The target is a cupin domain-containing protein from Rhodobacterales, possibly a single domain of it.

Target sequence: MPIQDDEPTLEFTTDLRAAFGLLTLTETKDLSERQKGELVYQLPDTGPSFWQAKPSVGWVEVKLALFTHNVHHYGLLMQTVYPGAAVREHAYNQLNEFFIITKGTARAALDGVEAIRPKGSVIVIGRNVWHWWGNAGEGDAQNFAVIDPPGVEGALALTGRLRT

Starting binder sequence: MDFWDLYMKMINEPPTIESIREFAKALKPAIEDKEKQYEEHKDKLSEVKRKIAEQLLKNARQKYDYLVEIAQ

Computed backbone of the complex, before any changes:
Amino acid sequence: MPIQDDEPTLEFTTDLRAAFGLLTLTETKDLSERQKGELVYQLPDTGPSFWQAKPSVGWVEVKLALFTHNVHHYGLLMQTVYPGAAVREHAYNQLNEFFIITKGTARAALDGVEAIRPKGSVIVIGRNVWHWWGNAGEGDAQNFAVIDPPGVEGALALTGRLRT
Amino acid sequence: MDFWDLYMKMINEPPTIESIREFAKALKPAIEDKEKQYEEHKDKLSEVKRKIAEQLLKNARQKYDYLVEIAQ
Repeated sequence: MPIQDDEPTLEFTTDLRAAFGLLTLTETKDLSERQKGELVYQLPDTGPSFWQAKPSVGWVEVKLALFTHNVHHYGLLMQTVYPGAAVREHAYNQLNEFFIITKGTARAALDGVEAIRPKGSVIVIGRNVWHWWGNAGEGDAQNFAVIDPPGVEGALALTGRLRT
Repeated sequence: MDFWDLYMKMINEPPTIESIREFAKALKPAIEDKEKQYEEHKDKLSEVKRKIAEQLLKNARQKYDYLVEIAQ
């Protein structure tokens, strides 16, 4: 094995993980408790949304559903995958996620095992599981995703194009 | 290597001071691009969406400053 020449690896401390949660809000004092709850219980037009870039193919919209809880336990987002579009294969070694198909029909693969996932399906993705999913139907396909720990939803927003 | 590829590297591999420096170098223009998008389109967003977007950009800047500080 090659020896790592220059620098020791850093431990993923709580502080370093928080730094990678790029867009998590820690300042919500201008919002009432009701407004904070509205952000958590996402209405269709409450939060900003973005046209997703990588790893998508075709039109994929990402809407951030959770911006701040003083606990920062989860990233919450919704994706809309238009006909012909998909989120290409990737894996995360430092996070877990699951998502529920909330509209339409998905096609998804976990470590190469592909299946059709109708509305109501729950897709659980552990660390280091290679996965992709896409729209298997003629209408929109949507999910609601939970990411633990949060962070990648912020990277999606930074790389995406703001939808007005 | 673009920002997304660097982000994926940072969360999938043990970080080092050098990799944090490389990530921070890519993060700054990603934030600046998003700031431009926000300024260009902010009048088309509701008050709640504007407030959220501004707080997100503020937090991204704070995280950038932190990463630069620990990476020198």

All structures and binding effects here were computed rather than measured, and experiments might show otherwise.

The first mutant combined the binder changes D2Q, I31V and Y66F, and it underperformed the reference (the best design so far, initially the starting binder) in silico. D2 had formed a salt bridge with target K54, I31 had grazed target L158, and Y66 had rested against target A19. The mutant could not be placed reliably on the target. Losing the charge pair may have hurt, but the changes could not be separated.

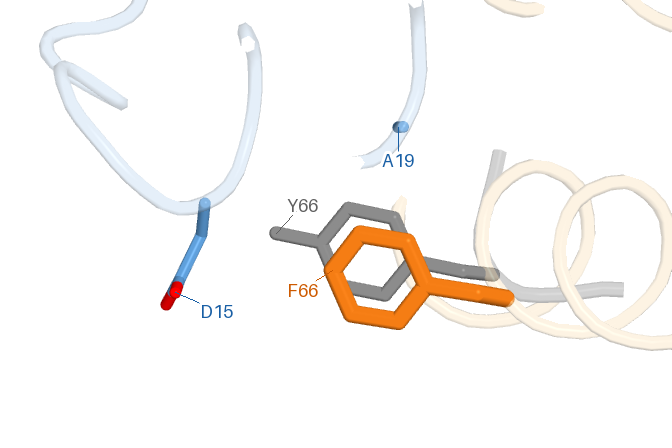
Y66F near target D15 and A19, with the old side chain in gray, the new one in orange and target residues in blue. Dashes in these pictures mark polar contacts in a single prediction; the description keeps to bonds found in a majority of the models.

With W4S, F23L and Q55K, the binder underperformed in silico. W4, in helix 1, had spread its large ring across target K54, P55, V152, A155 and L156, a surface that serine is too small to cover. F23 had met target F20 and L22, and Q55 target L25. The new binding arrangement was uncertain, leaving lost hydrophobic contact as a plausible explanation.

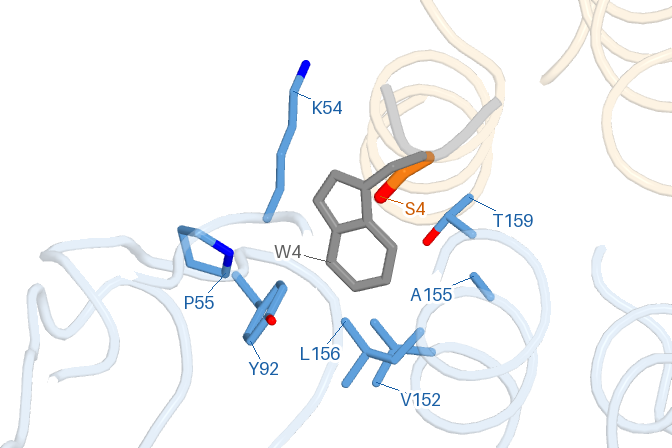
W4S with target K54, P55, V152, A155 and L156.

K49Q and N59D, both in helix 3, together left the binder level with the reference in silico. Q49 kept the contact with target G47 but lost D45. N59 had hydrogen-bonded to the backbone of target T24, whereas D59 only brushed that region. Binder K63 gained a hydrogen bond to the backbone of target G21, which may have compensated. Neither change was kept.

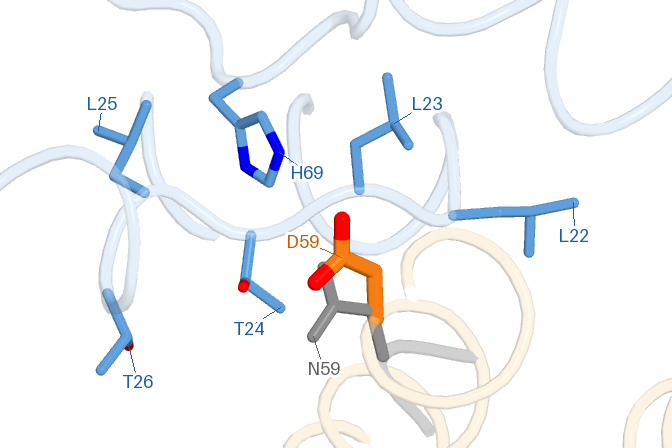
N59D beside target L22, L23, T24 and L25.

A mutant carrying Q37N and A60F outperformed the reference in silico and replaced it. In helix 2, the shorter N37 preserved the contacts with target R161 and L162, including a hydrogen bond to the L162 backbone. In helix 3, A60 had made a backbone hydrogen bond with target L22, while F60 laid its ring against target G154 and L158. Binder A30 also reached L158. Fuller burial of this hydrophobic patch was the likelier source of the gain, although A60F was not tested alone.

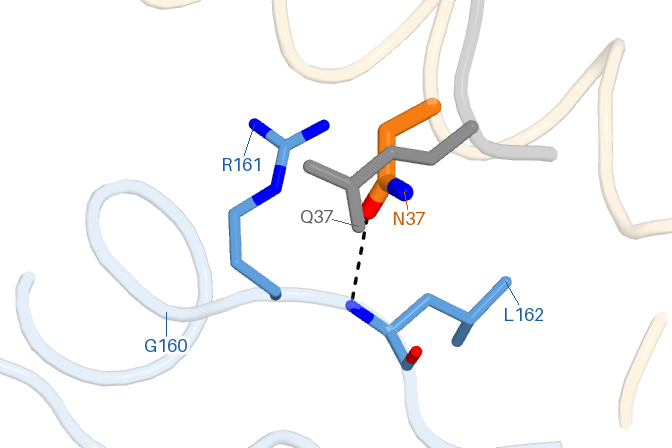
Q37N with target G160, R161 and L162.

Next came I11K, S19E and N37Q, which underperformed by a wide margin in silico and gave no dependable model of the complex. I11 had lain against target R17 and Y92, so lysine would have put a positive charge near an arginine. S19 had no consistent target contact, and glutamine at 37 had already reached target L162 in the starting binder. That made I11K the main suspect.

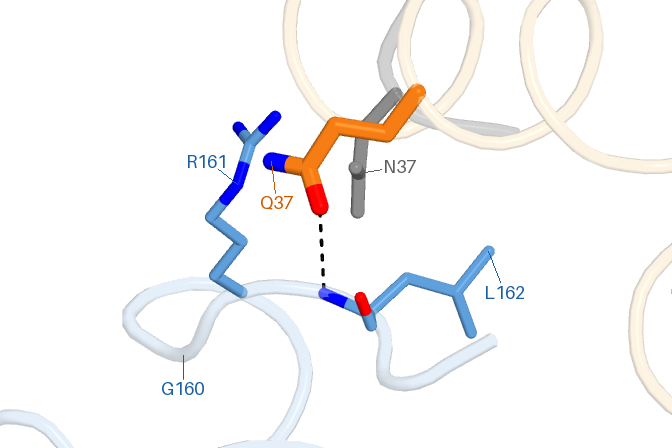
N37Q with target G160, R161 and L162.

The combination of E47P, N59D and K63F underperformed in silico. Position 47 stayed clear of the target, and D59 touched target L23. F63 extended the lysine's contact with target A19 to L16 and F20, but binder Y7 and F23 both lost hold of F20. The new ring may have displaced existing contacts, and proline may have disturbed helix 3.

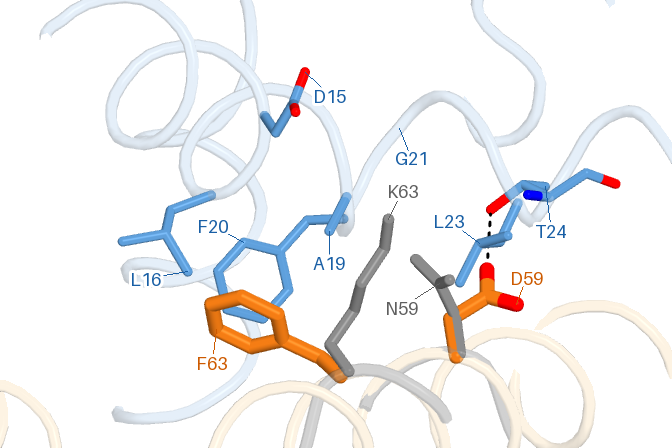
N59D and K63F with target L16, A19, F20 and L23.

Y7L paired with N37F underperformed severely in silico. Y7 had set its ring against target F20, V152 and A155 while hydrogen-bonding to the backbone of G151 and V152. N37 had bonded to the backbone of target L162. Neither new side chain can form such bonds, which may be why no trustworthy binding geometry emerged.

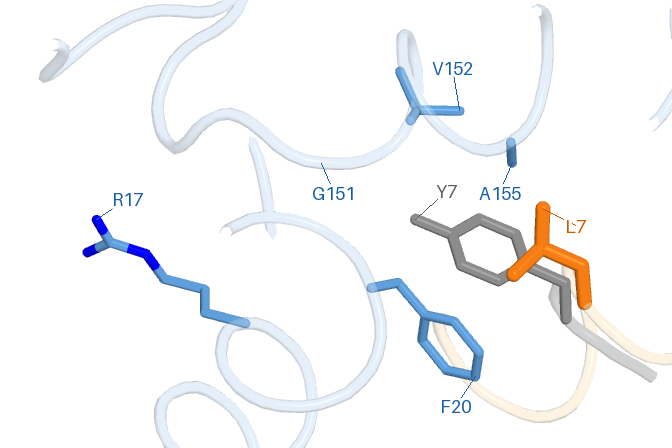
Y7L with target F20, G151, V152 and A155.

The mutant with P14G, D33F and L45A also underperformed heavily in silico, and its position on the target was unresolved. D33F removed a salt bridge to target R161, and L45A shortened a loop side chain that had touched target L162. P14 had no lasting target contact, but glycine could have loosened the loop after helix 1.

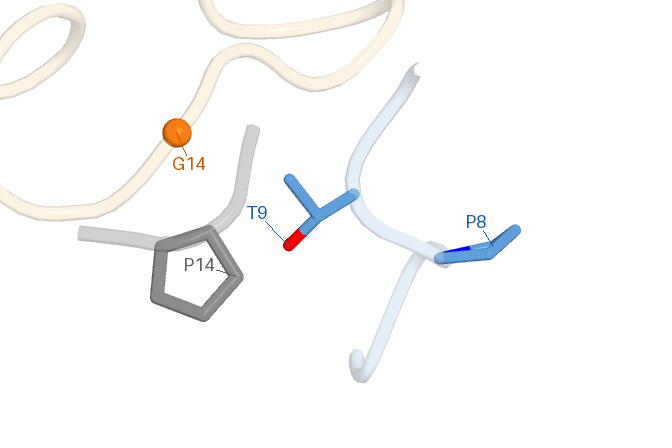
P14G near target P8 and T9.

Changing helix 1 with D2L, Y7N and I11Q produced a binder that underperformed in silico. L2 still touched target K54 but could not pair with its charge, and the salt bridge from binder D5 vanished too. N7 bonded to the backbone of target F20 and touched A155, giving up G151 and V152. Q11 made only glancing contacts, where isoleucine had met target R17 and Y92. Polar amides seemed poor substitutes on this largely hydrophobic face.

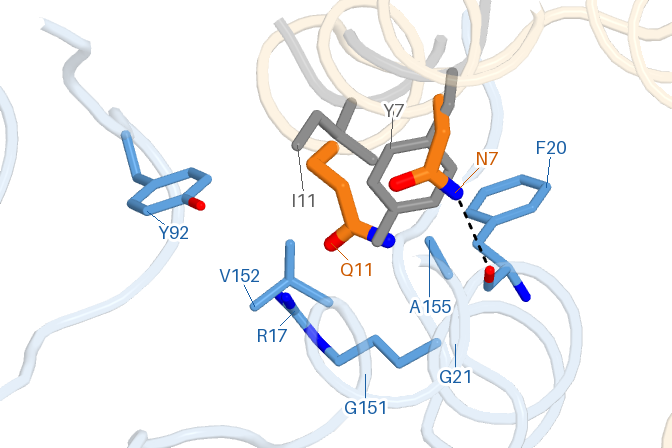
I11Q and Y7N with target R17, F20, Y92, G151, V152 and A155.

N12A and K49L together underperformed sharply in silico. N12 had hydrogen-bonded with target N93 through both backbone and side chain, and alanine could retain only the backbone's share. K49 had run along the target loop from D45 to P48. Leucine removed its charge from the vicinity of target K63, but any benefit was hidden in a mutant that could not be modelled convincingly in complex.

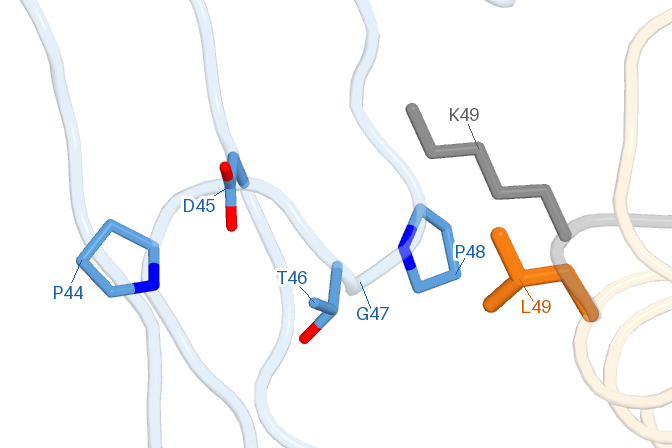
K49L with target D45, T46, G47 and P48.

When A30V was combined with Q55T, the binder underperformed greatly in silico and had no well-defined placement. A30 had sat against target L158, and Q55 against target L23 and E27. Both replacements branch close to the backbone and favor helices less than the originals, so crowding or weaker helices were possible causes.

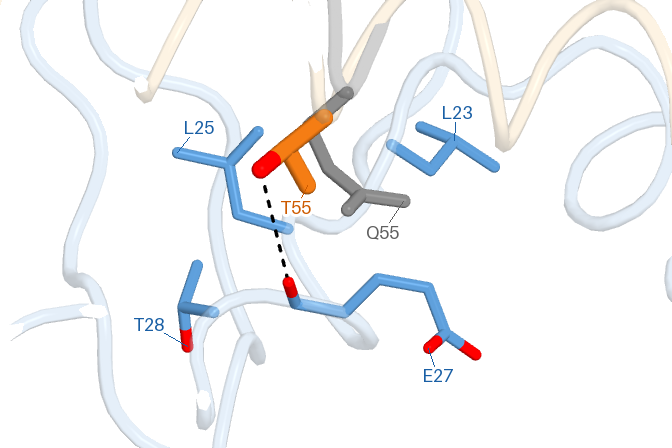
Q55T with target L23, L25 and E27.

D5Y, A30V and Y38F made a mutant that underperformed by far in silico. Y5 lost the aspartate's salt bridge to target K54 without finding another partner, and neighboring binder W4 slipped off target P55. V30 still touched target L158, and F38 skimmed target L162 as tyrosine had. The clearest damage was therefore around K54, though a cost from valine could not be excluded.

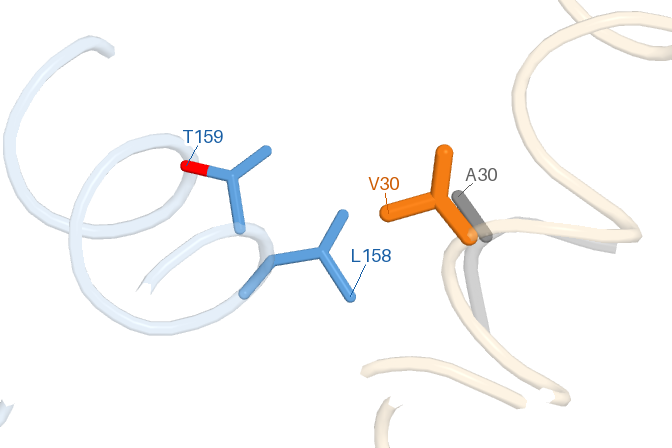
A30V with target L158 and T159.

A large drop followed F3L, D5E and I31E, which underperformed in silico and left the binding mode unclear. F3 had covered target F20, L158 and T159, and leucine offered less surface. E5 preserved the charge that had paired with target K54 but lengthened its reach. E31 put a charge where isoleucine had lightly touched target L158, possibly an unfavorable setting for it.

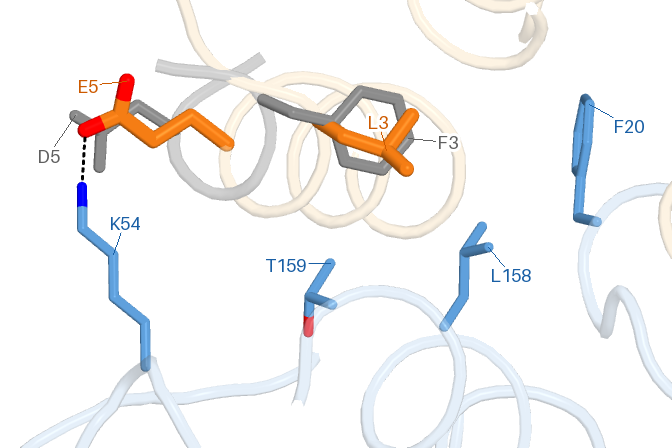
F3L and D5E with target F20, K54, L158 and T159.

The mutant bearing F3L, K34Y and L56M underperformed in silico. L3 held target L158 and T159 but lost F20, and M56 touched target F50 where leucine had touched L64. K34 had lain along target F50 and L158 while donating hydrogen bonds to the backbone of A157 and G160. Y34 retained only F50. Lysine's amino group suits exposed carbonyls at a helix end, and those bonds may have mattered more than its repulsion from target R161.

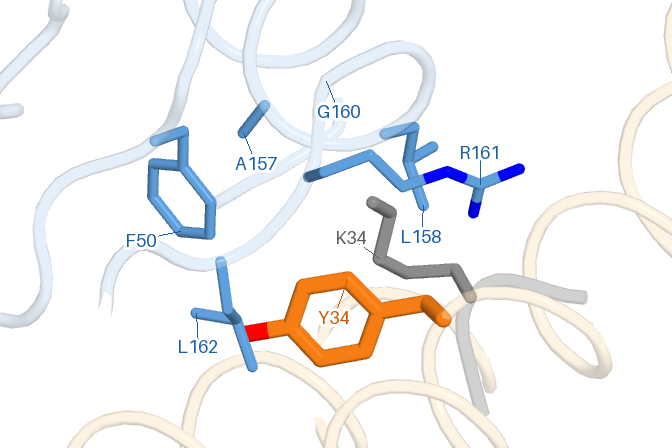
K34Y with target F50, A157, L158, G160 and R161.

Three changes in helix 3, I52T, A53V and N59D, strongly outperformed the reference in silico, and all were carried forward. T52 kept target P48 and exchanged L39 and L66 for F67. V53 settled against P48, which alanine had hardly reached. D59 made only faint contacts, while binder L56 moved from target L64 to F67. A smaller residue at 52 beside a larger one at 53 may have seated the helix better. N59D had appeared in two mutants without a gain, but its share here was unknown.

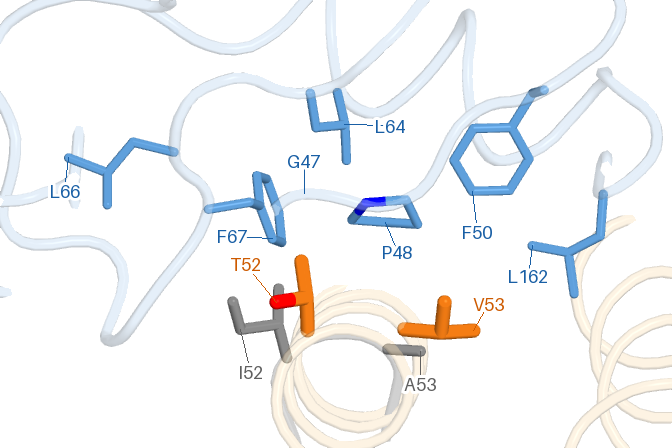
I52T and A53V with target P48, L64, L66 and F67.

E13Y, K63P and L67W yielded a binder that underperformed drastically in silico, and it shifted on the target. Y13 lost the glutamate's light contacts with target F12 and N93. P63 touched target A19 and F20, while W67 left those residues for L16. Binder Y7 and N12 lost hydrogen bonds to target F20 and N93, respectively. A proline within helix 3 and a bulky ring nearby could each have forced the movement.

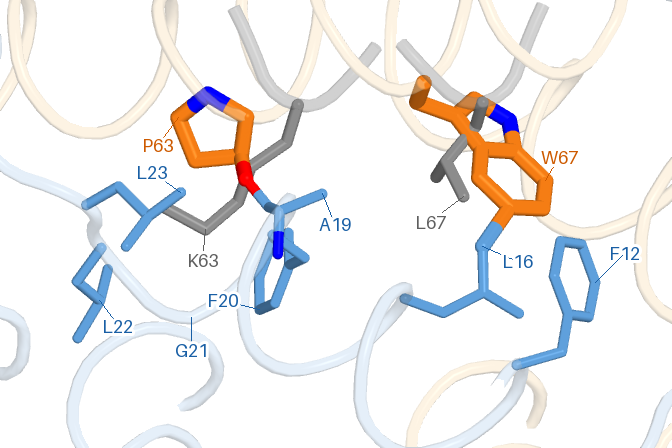
K63P and L67W with target L16, A19 and F20.

With N37Q, K49E and Q62A, the mutant outperformed in silico and became the reference. Q37 made the same contacts with target R161 and L162 as asparagine had, and position 62 remained off the interface. E49 kept target G47 and P48 but let go of T46. Binder K34 gained a hydrogen bond to the backbone of target L158 and was no longer close to R161. Glutamate may have suited the nearby target K63, and alanine may have steadied helix 3, but the contacts did not single out a cause.

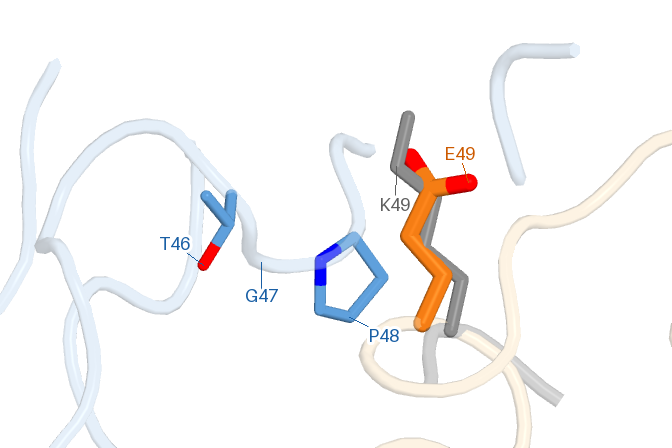
K49E with target T46, G47 and P48.

V48I together with K63F underperformed in silico. I48 touched target T46 just as valine had. F63 traded target A19 and G21 for L16 and F20, while binder M10 lost F20 and binder P15 lost its backbone hydrogen bond with target L10. As in the earlier K63F mutant, the ring appeared to compete with other binder residues for F20.

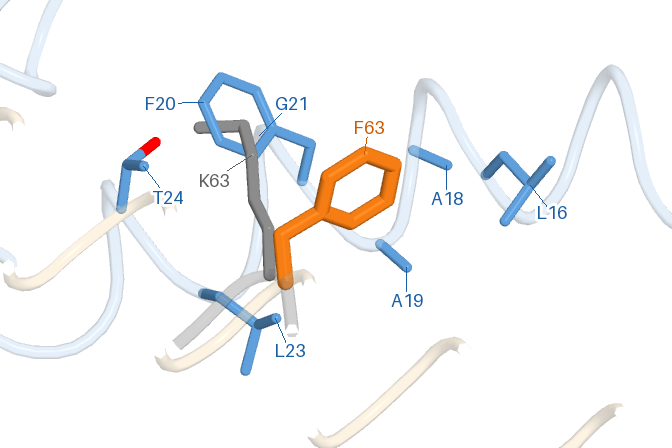
K63F with target L16, A19, F20 and G21.

The best design was therefore the mutant that added N37Q, K49E and Q62A. It far outperformed the starting binder in silico, with a confidently predicted interface. Position 37 had returned to glutamine, leaving K49E, I52T, A53V, N59D, A60F and Q62A as the net changes, all in helix 3.

Final binder sequence: MDFWDLYMKMINEPPTIESIREFAKALKPAIEDKEKQYEEHKDKLSEVERKTVEQLLKDFRAKYDYLVEIAQ

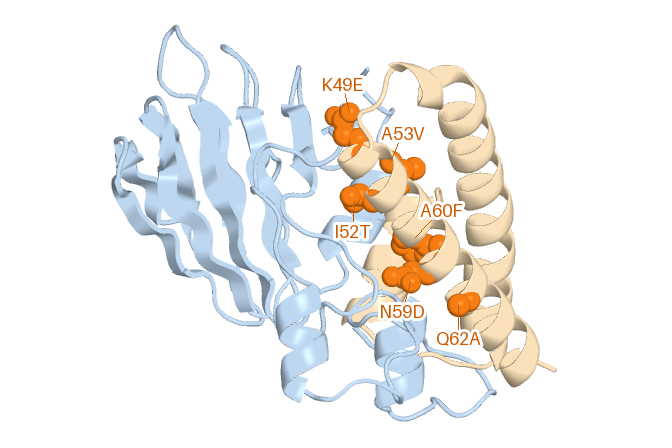
The final complex, with the target in pale blue, the binder in pale orange and side chains that differ from the start as orange spheres.

The predictions favored a binder that covered the target's helix from V152 to T159 with aromatic side chains, here F3, W4, Y7 and F60, backed by a small A30. Around that core, they favored acidic D2 and D5 facing target K54, hydrophobic I11 against target Y92, and side chains able to bond to the target's backbone: Y7 to V152, N12 to N93, K34 to A157, L158 and G160, and glutamine or asparagine at 37 to L162. In helix 3, the preferred combination placed E49, T52 and V53 around target P48, with L56 against target F67.

The predictions disfavored mutants that shrank the helix 1 aromatics, removed those salt bridges or hydrogen bonds, put polar residues at 11, introduced proline into helix 3, or crowded target F20 from position 63. Because every mutant carried several changes, these preferences were better supported for the combinations than for any single residue.